# Fitting a nanobody to a YolD-like protein

The site on this YolD-like protein mixes two kinds of chemistry. Aromatic and aliphatic side chains offer surface that can be hidden from water, but among them lie charged groups, mostly acidic, that are costly to bury without a partner. A binder must accommodate both.

Target sequence: MENQSWGTPKIEGRGMVKWQPFASLPEQFIGISEMINDLNKVPKPIVSEDMWEQIERGLIHSMQTHEEILISYYRDGLIHDMYINVQHIEPMLKTIYCTDAFGLNTEFKFDELINMY

Starting nanobody: QVQLQESGGGLVQAGGSLRLSCKASGITSPILAMTWYRQAPGKERELVALIFLLGIKQTVDSVKGRFTISRDNVQNTVYLEMNNLKPEDTAVYYCNAEGQDGITEYWGQGTQVTVSS

Here is the predicted structure of the unmutated complex.
Amino acid sequence: MENQSWGTPKIEGRGMVKWQPFASLPEQFIGISEMINDLNKVPKPIVSEDMWEQIERGLIHSMQTHEEILISYYRDGLIHDMYINVQHIEPMLKTIYCTDAFGLNTEFKFDELINMY
Amino acid sequence: QVQLQESGGGLVQAGGSLRLSCKASGITSPILAMTWYRQAPGKERELVALIFLLGIKQTVDSVKGRFTISRDNVQNTVYLEMNNLKPEDTAVYYCNAEGQDGITEYWGQGTQVTVSS
């Protein structure tokens, strides 16, 4: 019973005997990462009119009060959450200029926003 | 499918006023922004003013103080009030509605505005 192979943890199923050798080249490693990200991608969520109204109201509130807000945005097929402080809204560019939780500048297009908490 | 119908164009003397209307029908999903564009003969179409759902709005500098955009969400109508018109404002004015995906656009047929000197 004490068969301690001291090896790596047992990989589930010997039926997964495909070798996954990674080349040392950075380009090949980046390609594998991109493939994994593609598998996790989702369609862009549909934002209801009520949620869009809530988003627009929250952006204005943050800019006027300097209060931090939590948003969700869709970028490159993925959904992200971020705390932001809205500094300026540029309607002609459909762009929201913000600072993140570390005070670093960041920006969003209006069409990237999908939720506000 | 969203359909946009402009009205209110015409011939006016320099210094005069016009009010353009754009009525949207067939709306099945939220509209991110509604925009007035114009195109003078031999020139590229240019943005004049835009407005978001709750009234985030802006006009281009060349018409700031003379043009005012507004929106009636009950009537699904966007207005462009044009005051102190100048010959360089002569163009076909188009209404545009942008879907929340930031890609889908709907255009009206355009309305001619002619400002004589």

All structures and effects on binding described here come from computational prediction, not from experiment. Residues are numbered sequentially along each chain, without an antibody numbering scheme. Each step mutates the incumbent, the best binder so far.

At the outset, the binder's CDR2 loop lies across target residues including W52, E56, P91, M92 and F110. CDR1 meets target S48, W52, F110 and D111, while CDR3 reaches target K44, V47 and K94.

## Step 1: Q58D

Binder Q58, in CDR2, rests against target P91 and M92 and hydrogen-bonds to E90 and the M92 backbone. One would expect the Q58D variant to bind more tightly than the starting design, and it becomes the incumbent.

Aspartate keeps the packing, and binder L50 gains contact with target K94. However, the hydrogen bonds disappear and a negative charge now sits near target E90, so the contacts do not readily explain the gain.

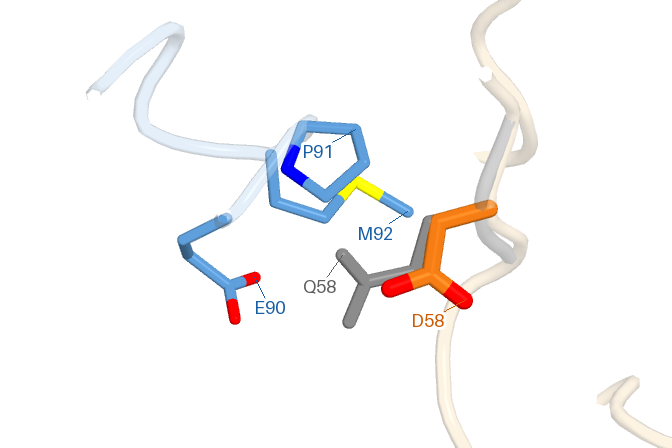
Q58D is shown with the old side chain in gray, the new one in orange, and target E90, P91 and M92 in blue. In every panel, a dashed line is a polar contact in that particular model; the text counts only contacts that most of the models share.

## Step 2: L53D and D58G

In CDR2, L53 lies against target E49, W52 and E53, with a backbone hydrogen bond to E56, while D58 covers target P91 and M92. The L53D/D58G variant is predicted to engage the target far less strongly than the incumbent does.

No reliable bound arrangement emerges. A carboxylate among glutamates is plausibly repelled, but removing the side chain at binder position 58 may also contribute.

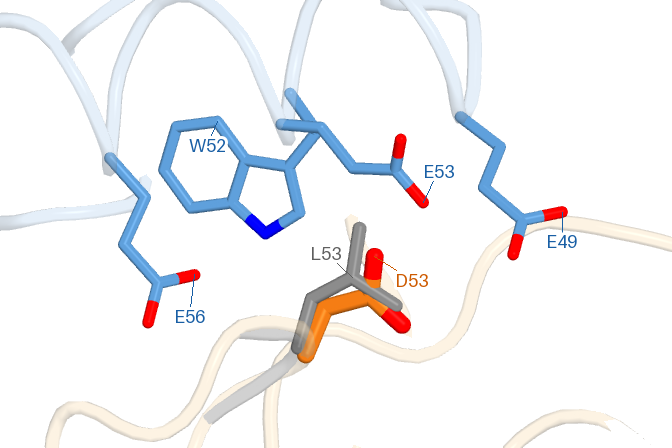
L53D is shown with target E49, W52, E53 and E56.

## Step 3: F52Y

F52Y adds a hydroxyl to a CDR2 ring that touches target P91, K94 and F110. In short, the prediction is worse binding, and F52 stays.

Tyrosine still meets target P91 and F110, but both it and binder L50 lose K94, and binder P30 loses target E49. In these surroundings, accommodating the hydroxyl may shift the neighboring packing.

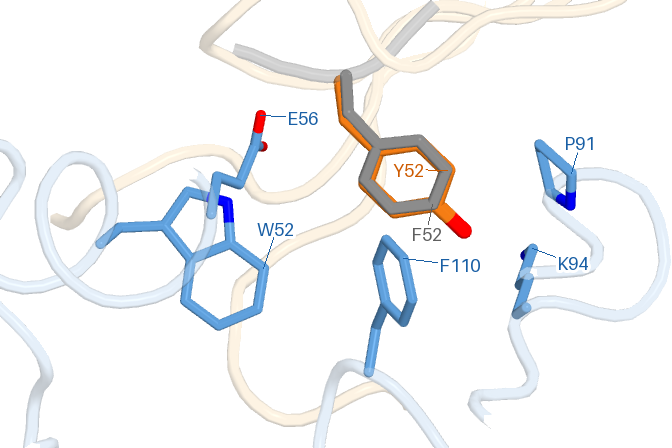
F52Y is shown with target W52, E56, P91, K94 and F110.

## Step 4: I56F

Binder I56, in CDR2, nestles among target E56, I60, I89, P91 and F110, a largely nonpolar patch. The I56F variant is predicted to lose much of its affinity and is set aside.

The complex cannot be modelled with confidence. Phenylalanine suits a nonpolar patch chemically, but the loop in its present form may be unable to seat the larger ring.

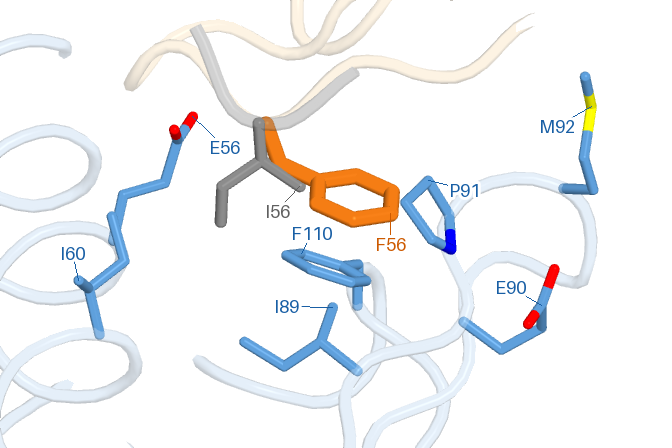
The I56F variant is laid onto the earlier design's pose, near target E56, I60, I89, P91 and F110.

## Step 5: L53G

L53G removes the side chain that covers target E49, W52 and E53. One would expect this variant to bind more weakly than the incumbent, so leucine remains.

Glycine only grazes target W52 and E56. Binder L50 also loses target K94, and binder L54 no longer packs against target E56, suggesting that leucine both buries surface and steadies its neighbors.

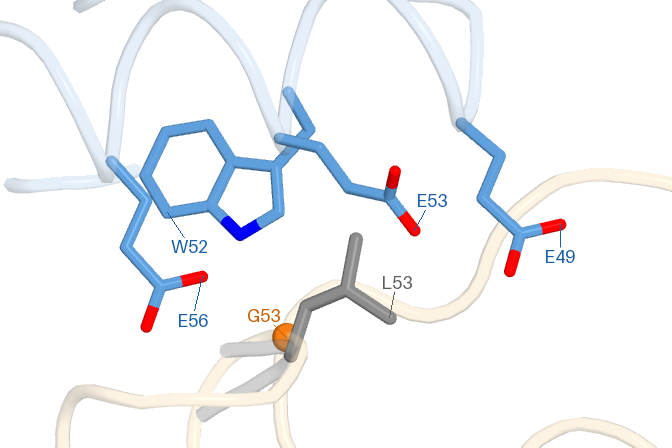
L53G is shown with target E49, W52, E53 and E56.

## Step 6: L53A and L54R

L53A trims the leucine on target E49, W52 and E53, while L54R puts a positive charge where its neighbor meets target E53, E56 and R57. As modelled, the variant engages the target far less strongly than the incumbent does.

Its placement is uncertain. Arginine might seem suited to the nearby glutamates, but any attraction could be outweighed by lost leucine packing. The two effects cannot be separated.

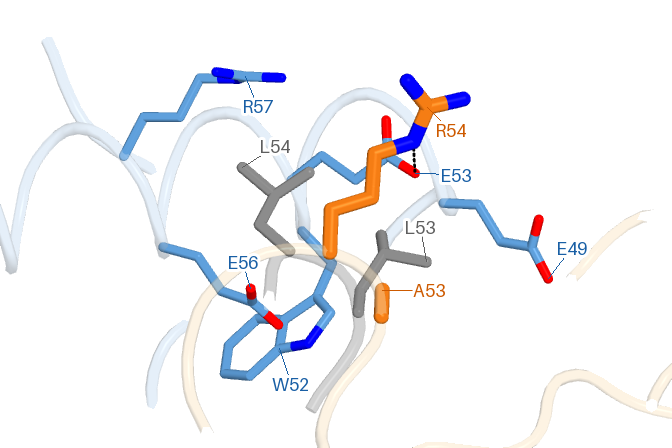
L53A and L54R are shown with target E49, W52, E53, E56 and R57.

## Step 7: G102R

Binder G102, in CDR3, just brushes target D111. The short prediction for G102R is much worse binding, and glycine stays.

There is no dependable structure to show a salt bridge with that aspartate. The loop may need glycine's small size or backbone freedom more than a complementary charge.

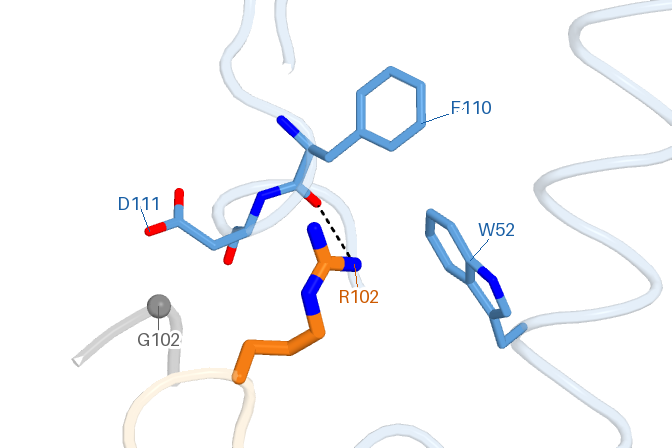
G102R is shown with target W52, F110 and D111.

## Step 8: L32F and E98Y

L32, in CDR1, contacts target W52, F110 and D111. E98, in CDR3, forms a salt bridge with target K94 while lying near the like-charged D111. The L32F/E98Y variant is expected to suffer a large loss of affinity.

No convincing complex forms. Crowding at binder position 32 and removal of the salt bridge are both possible causes.

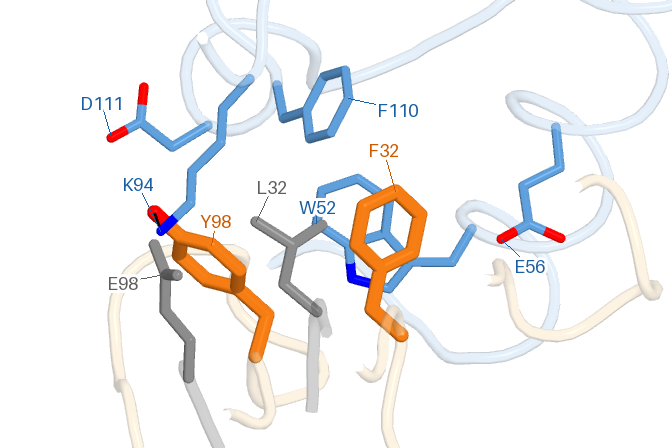
L32F and E98Y are shown with target W52, E56, K94, F110 and D111.

## Step 9: L53V

L53V keeps a nonpolar side chain where leucine meets target E49, W52 and E53. One would expect this variant to bind far more weakly than the incumbent.

Its contacts cannot be assigned reliably. Valine is shorter and branches next to the backbone, so it may both lose reach and strain the loop. That would explain why it fares worse than glycine.

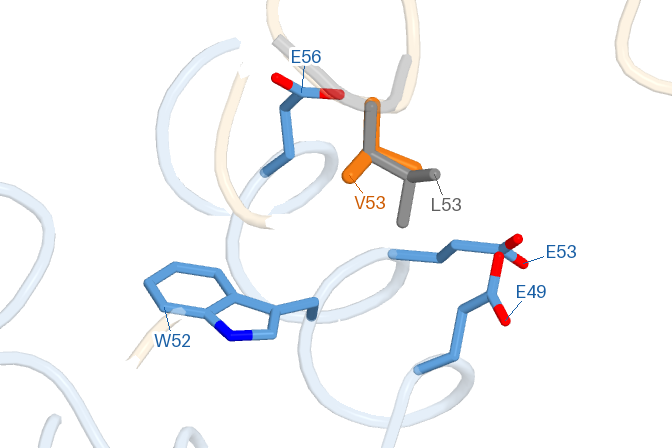
L53V is shown with target E49, W52, E53 and E56.

## Step 10: F52L and G102R

F52L replaces the ring against target P91, K94 and F110, and G102R enlarges the residue beside target D111. The variant is computed to engage the target far less strongly than the incumbent does.

The binding geometry is unresolved. Because G102R alone produces a large predicted loss in step 7, this result says little about leucine at binder position 52.

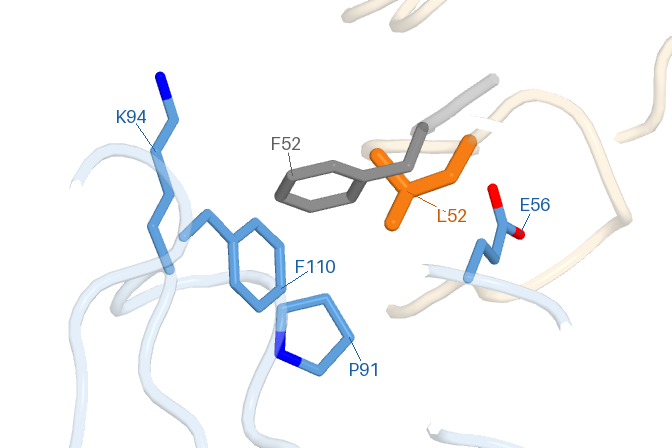
F52L is shown with target E56, P91, K94 and F110.

## Step 11: D58S

D58S shortens the side chain on target P91 and M92 and removes its charge near E90. The variant is predicted to lose affinity, so aspartate is retained.

No trustworthy pose is available to explain why. Relieving an apparent repulsion does not seem to be enough, since aspartate is favored here over both neutral glutamine and serine.

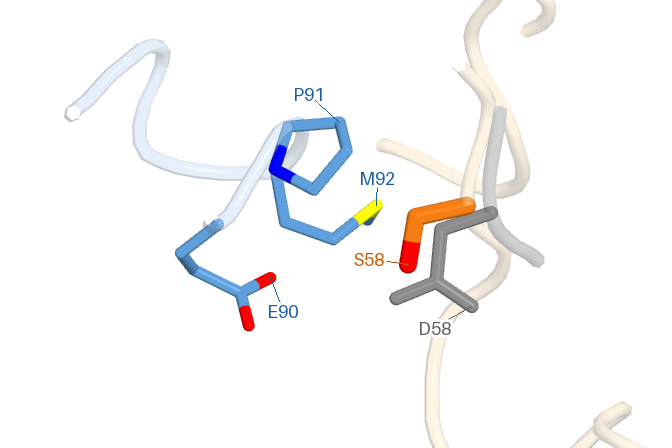
D58S is shown with target E90, P91 and M92.

## Step 12: K57W and G102T

K57, in CDR2, makes only glancing contact with target P91, as binder G102 does with target D111. The K57W/G102T variant is expected to lose affinity and is not kept.

Its position on the target is unclear. Threonine could restrict CDR3, consistent with a preference for glycine, but the bulky tryptophan could equally be responsible.

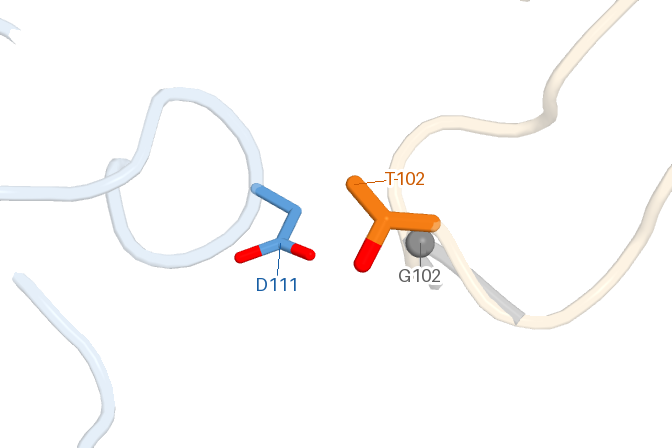
G102T is shown near target D111, with the variant laid onto the earlier design's pose.

## Step 13: L54N

Binder L54 lies along target E53, E56 and R57, and its backbone hydrogen-bonds to E56. One would expect the L54N variant to bind far more weakly than the incumbent, which still carries only Q58D.

No well-defined complex results. Asparagine is similar in size to leucine but differs in polarity and backbone preferences, which might disturb this turn of CDR2.

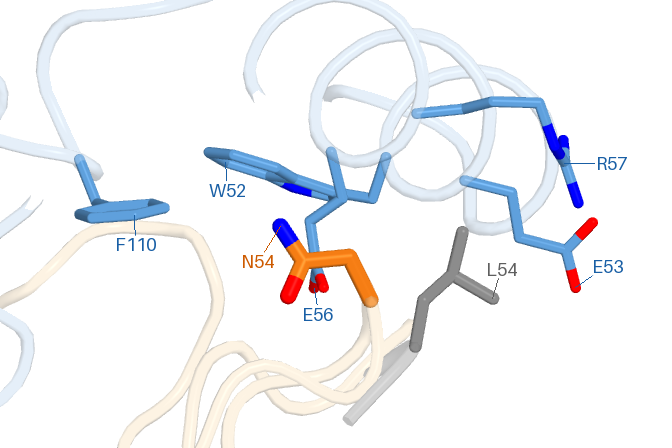
The L54N variant is laid onto the earlier design's pose, near target W52, E53, E56, R57 and F110.

## Step 14: L54K and G55S

L54K replaces the same leucine on target E53, E56 and R57, while G55S adds a hydroxyl-bearing side chain where glycine scarcely reaches target E56. The variant is predicted to engage the target more strongly than the incumbent does, and both mutations carry forward.

K54 keeps the backbone hydrogen bond but gives up leucine's packing, and it shows no salt bridge. S55 bonds to target E56 through both backbone and side chain. Binder L53 shifts from target E49 and E53 onto E56, and binder L50 loses target K94. Better hydrogen bonding around target E56 may outweigh the lost packing, although neither mutation is tested alone.

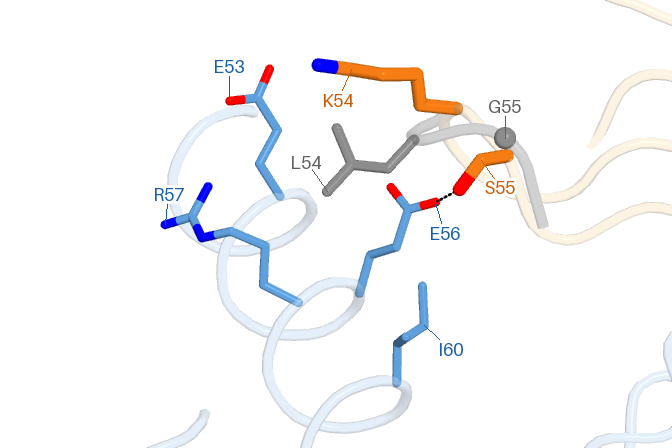
L54K and G55S are shown with target E53, E56, R57 and I60.

## Step 15: I56F

In the new incumbent, binder I56 touches target E56, I89, P91 and F110. In short, I56F now gives better predicted binding, and it is adopted.

The ring leaves target P91, keeps the other contacts and reaches L59 and I60 on the target helix. Only L54K and G55S distinguish this variant from that of step 4, so the altered turn probably lets the ring seat. The value of a mutation can reverse when its neighbors change.

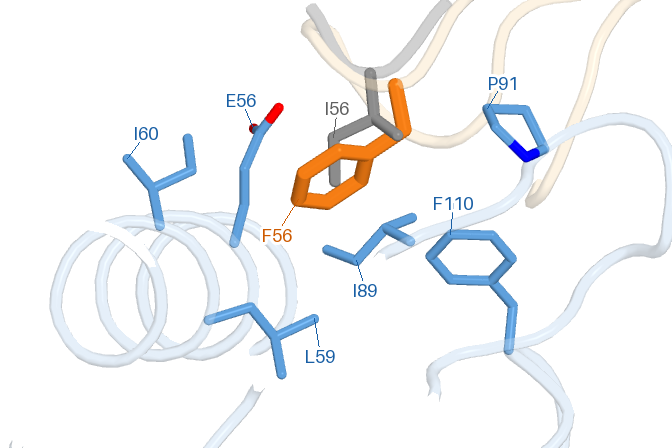
I56F is shown with target E56, L59, I60, I89, P91 and F110.

## Step 16: I31D and S55I

I31, in CDR1, has no persistent target contact, whereas binder S55 both touches and hydrogen-bonds to target E56. The I31D/S55I variant is predicted to lose a great deal of affinity and is discarded.

I55 keeps the backbone bond and packing and adds contact with target I60, but it cannot make serine's side-chain hydrogen bond. Covering a carboxylate while removing its partner is plausibly costly. D31 also makes no lasting contact, though it could affect CDR1 indirectly.

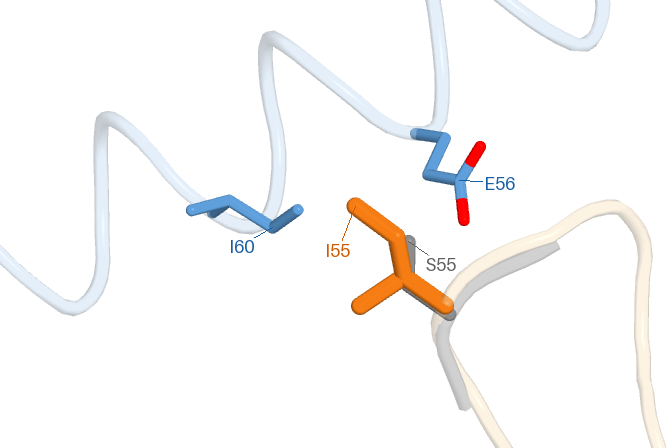
S55I is shown with target E56 and I60.

## Step 17: L50V and F52Y

In CDR2, L50 rests on target P91 and M92, and F52 on target P91, K94 and F110. One would expect the L50V/F52Y variant to bind more tightly than the incumbent, which it replaces.

Both positions keep their partners, while binder S55 stops packing against target E56. Unlike in step 3, tyrosine retains target K94. The smaller valine may make room for it, but binder positions 54 to 56 have also changed, so the cause remains open.

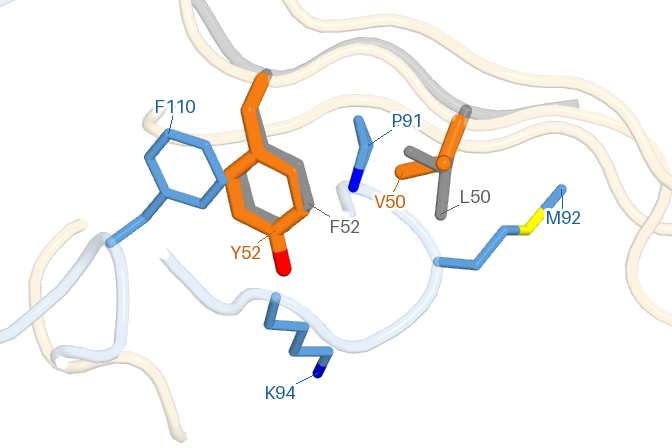
L50V and F52Y are shown with target P91, M92, K94 and F110.

## Step 18: A33G

A33G removes a methyl group from a CDR1 residue with no stable target contact. As modelled, the variant engages the target more strongly than the incumbent does, and it is kept.

Glycine likewise stays off the target, but binder E98 gains packing against target K94 and binder Y52 loses target P91. The benefit is presumably indirect, perhaps because nearby side chains can resettle.

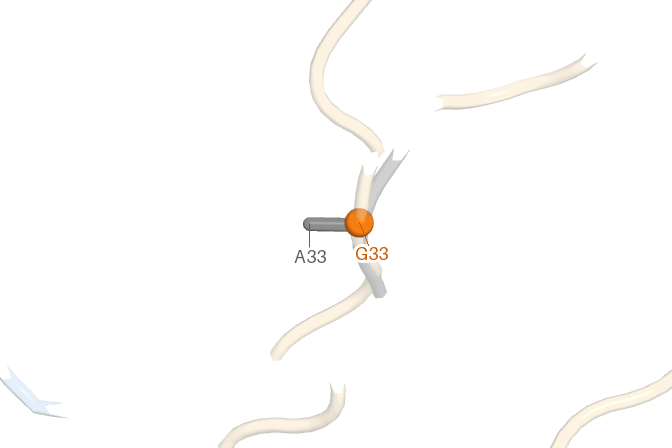
A33G is shown with no target residue close enough to be drawn.

## What this target wants from a binder

The best design overall is that of step 18, carrying A33G, L50V, F52Y, L54K, G55S, I56F and Q58D. It is predicted to bind far better than the starting nanobody, and its interface is modelled with confidence.

Final sequence: QVQLQESGGGLVQAGGSLRLSCKASGITSPILGMTWYRQAPGKERELVAVIYLKSFKDTVDSVKGRFTISRDNVQNTVYLEMNNLKPEDTAVYYCNAEGQDGITEYWGQGTQVTVSS

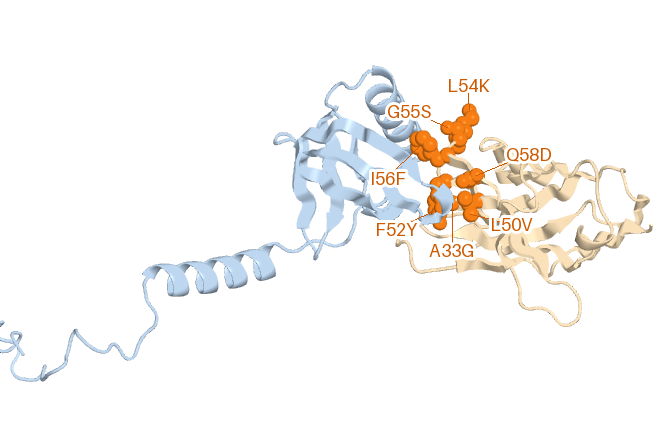
The whole final complex is shown with the target in pale blue, the binder in pale orange and the side chains that differ from the start as orange spheres.

The predictions favor a CDR2 that covers nonpolar surface while supplying hydrogen bonds to target E56. At binder position 53 they favor leucine, lying against target W52, E56 and F110. Binder K54 and S55, favored as a pair, provide the hydrogen bonds. With that pair present, phenylalanine at binder position 56 suits the patch formed by target L59, I60, I89 and F110.

In this setting, the predictions also favor binder V50 together with an aromatic Y52, the former on target P91 and M92 and the latter on target K94 and F110. Aspartate is preferred at binder position 58 despite nearby target E90, and glycine at binder positions 33 and 102. In the final model, the G102 backbone bonds to target K94.

Around this core, binder P30 and L32 cover target W52, and framework L47 and V60 meet target M92. Binder E98 pairs with target K94, binder Q100 bonds to target K44 and V47, and framework N73 bonds to target E49. None of these binder residues is tested individually.

The predictions argue against shortening binder L53, placing asparagine at position 54 or putting arginine at 102. Less certainly, because the evidence comes from paired mutations, they discourage removing the S55 hydroxyl or introducing aromatic rings at 32 and 98 together. Charge matching alone is a poor guide at this site, and the rings at binder positions 52 and 56 must be judged together with their neighbors.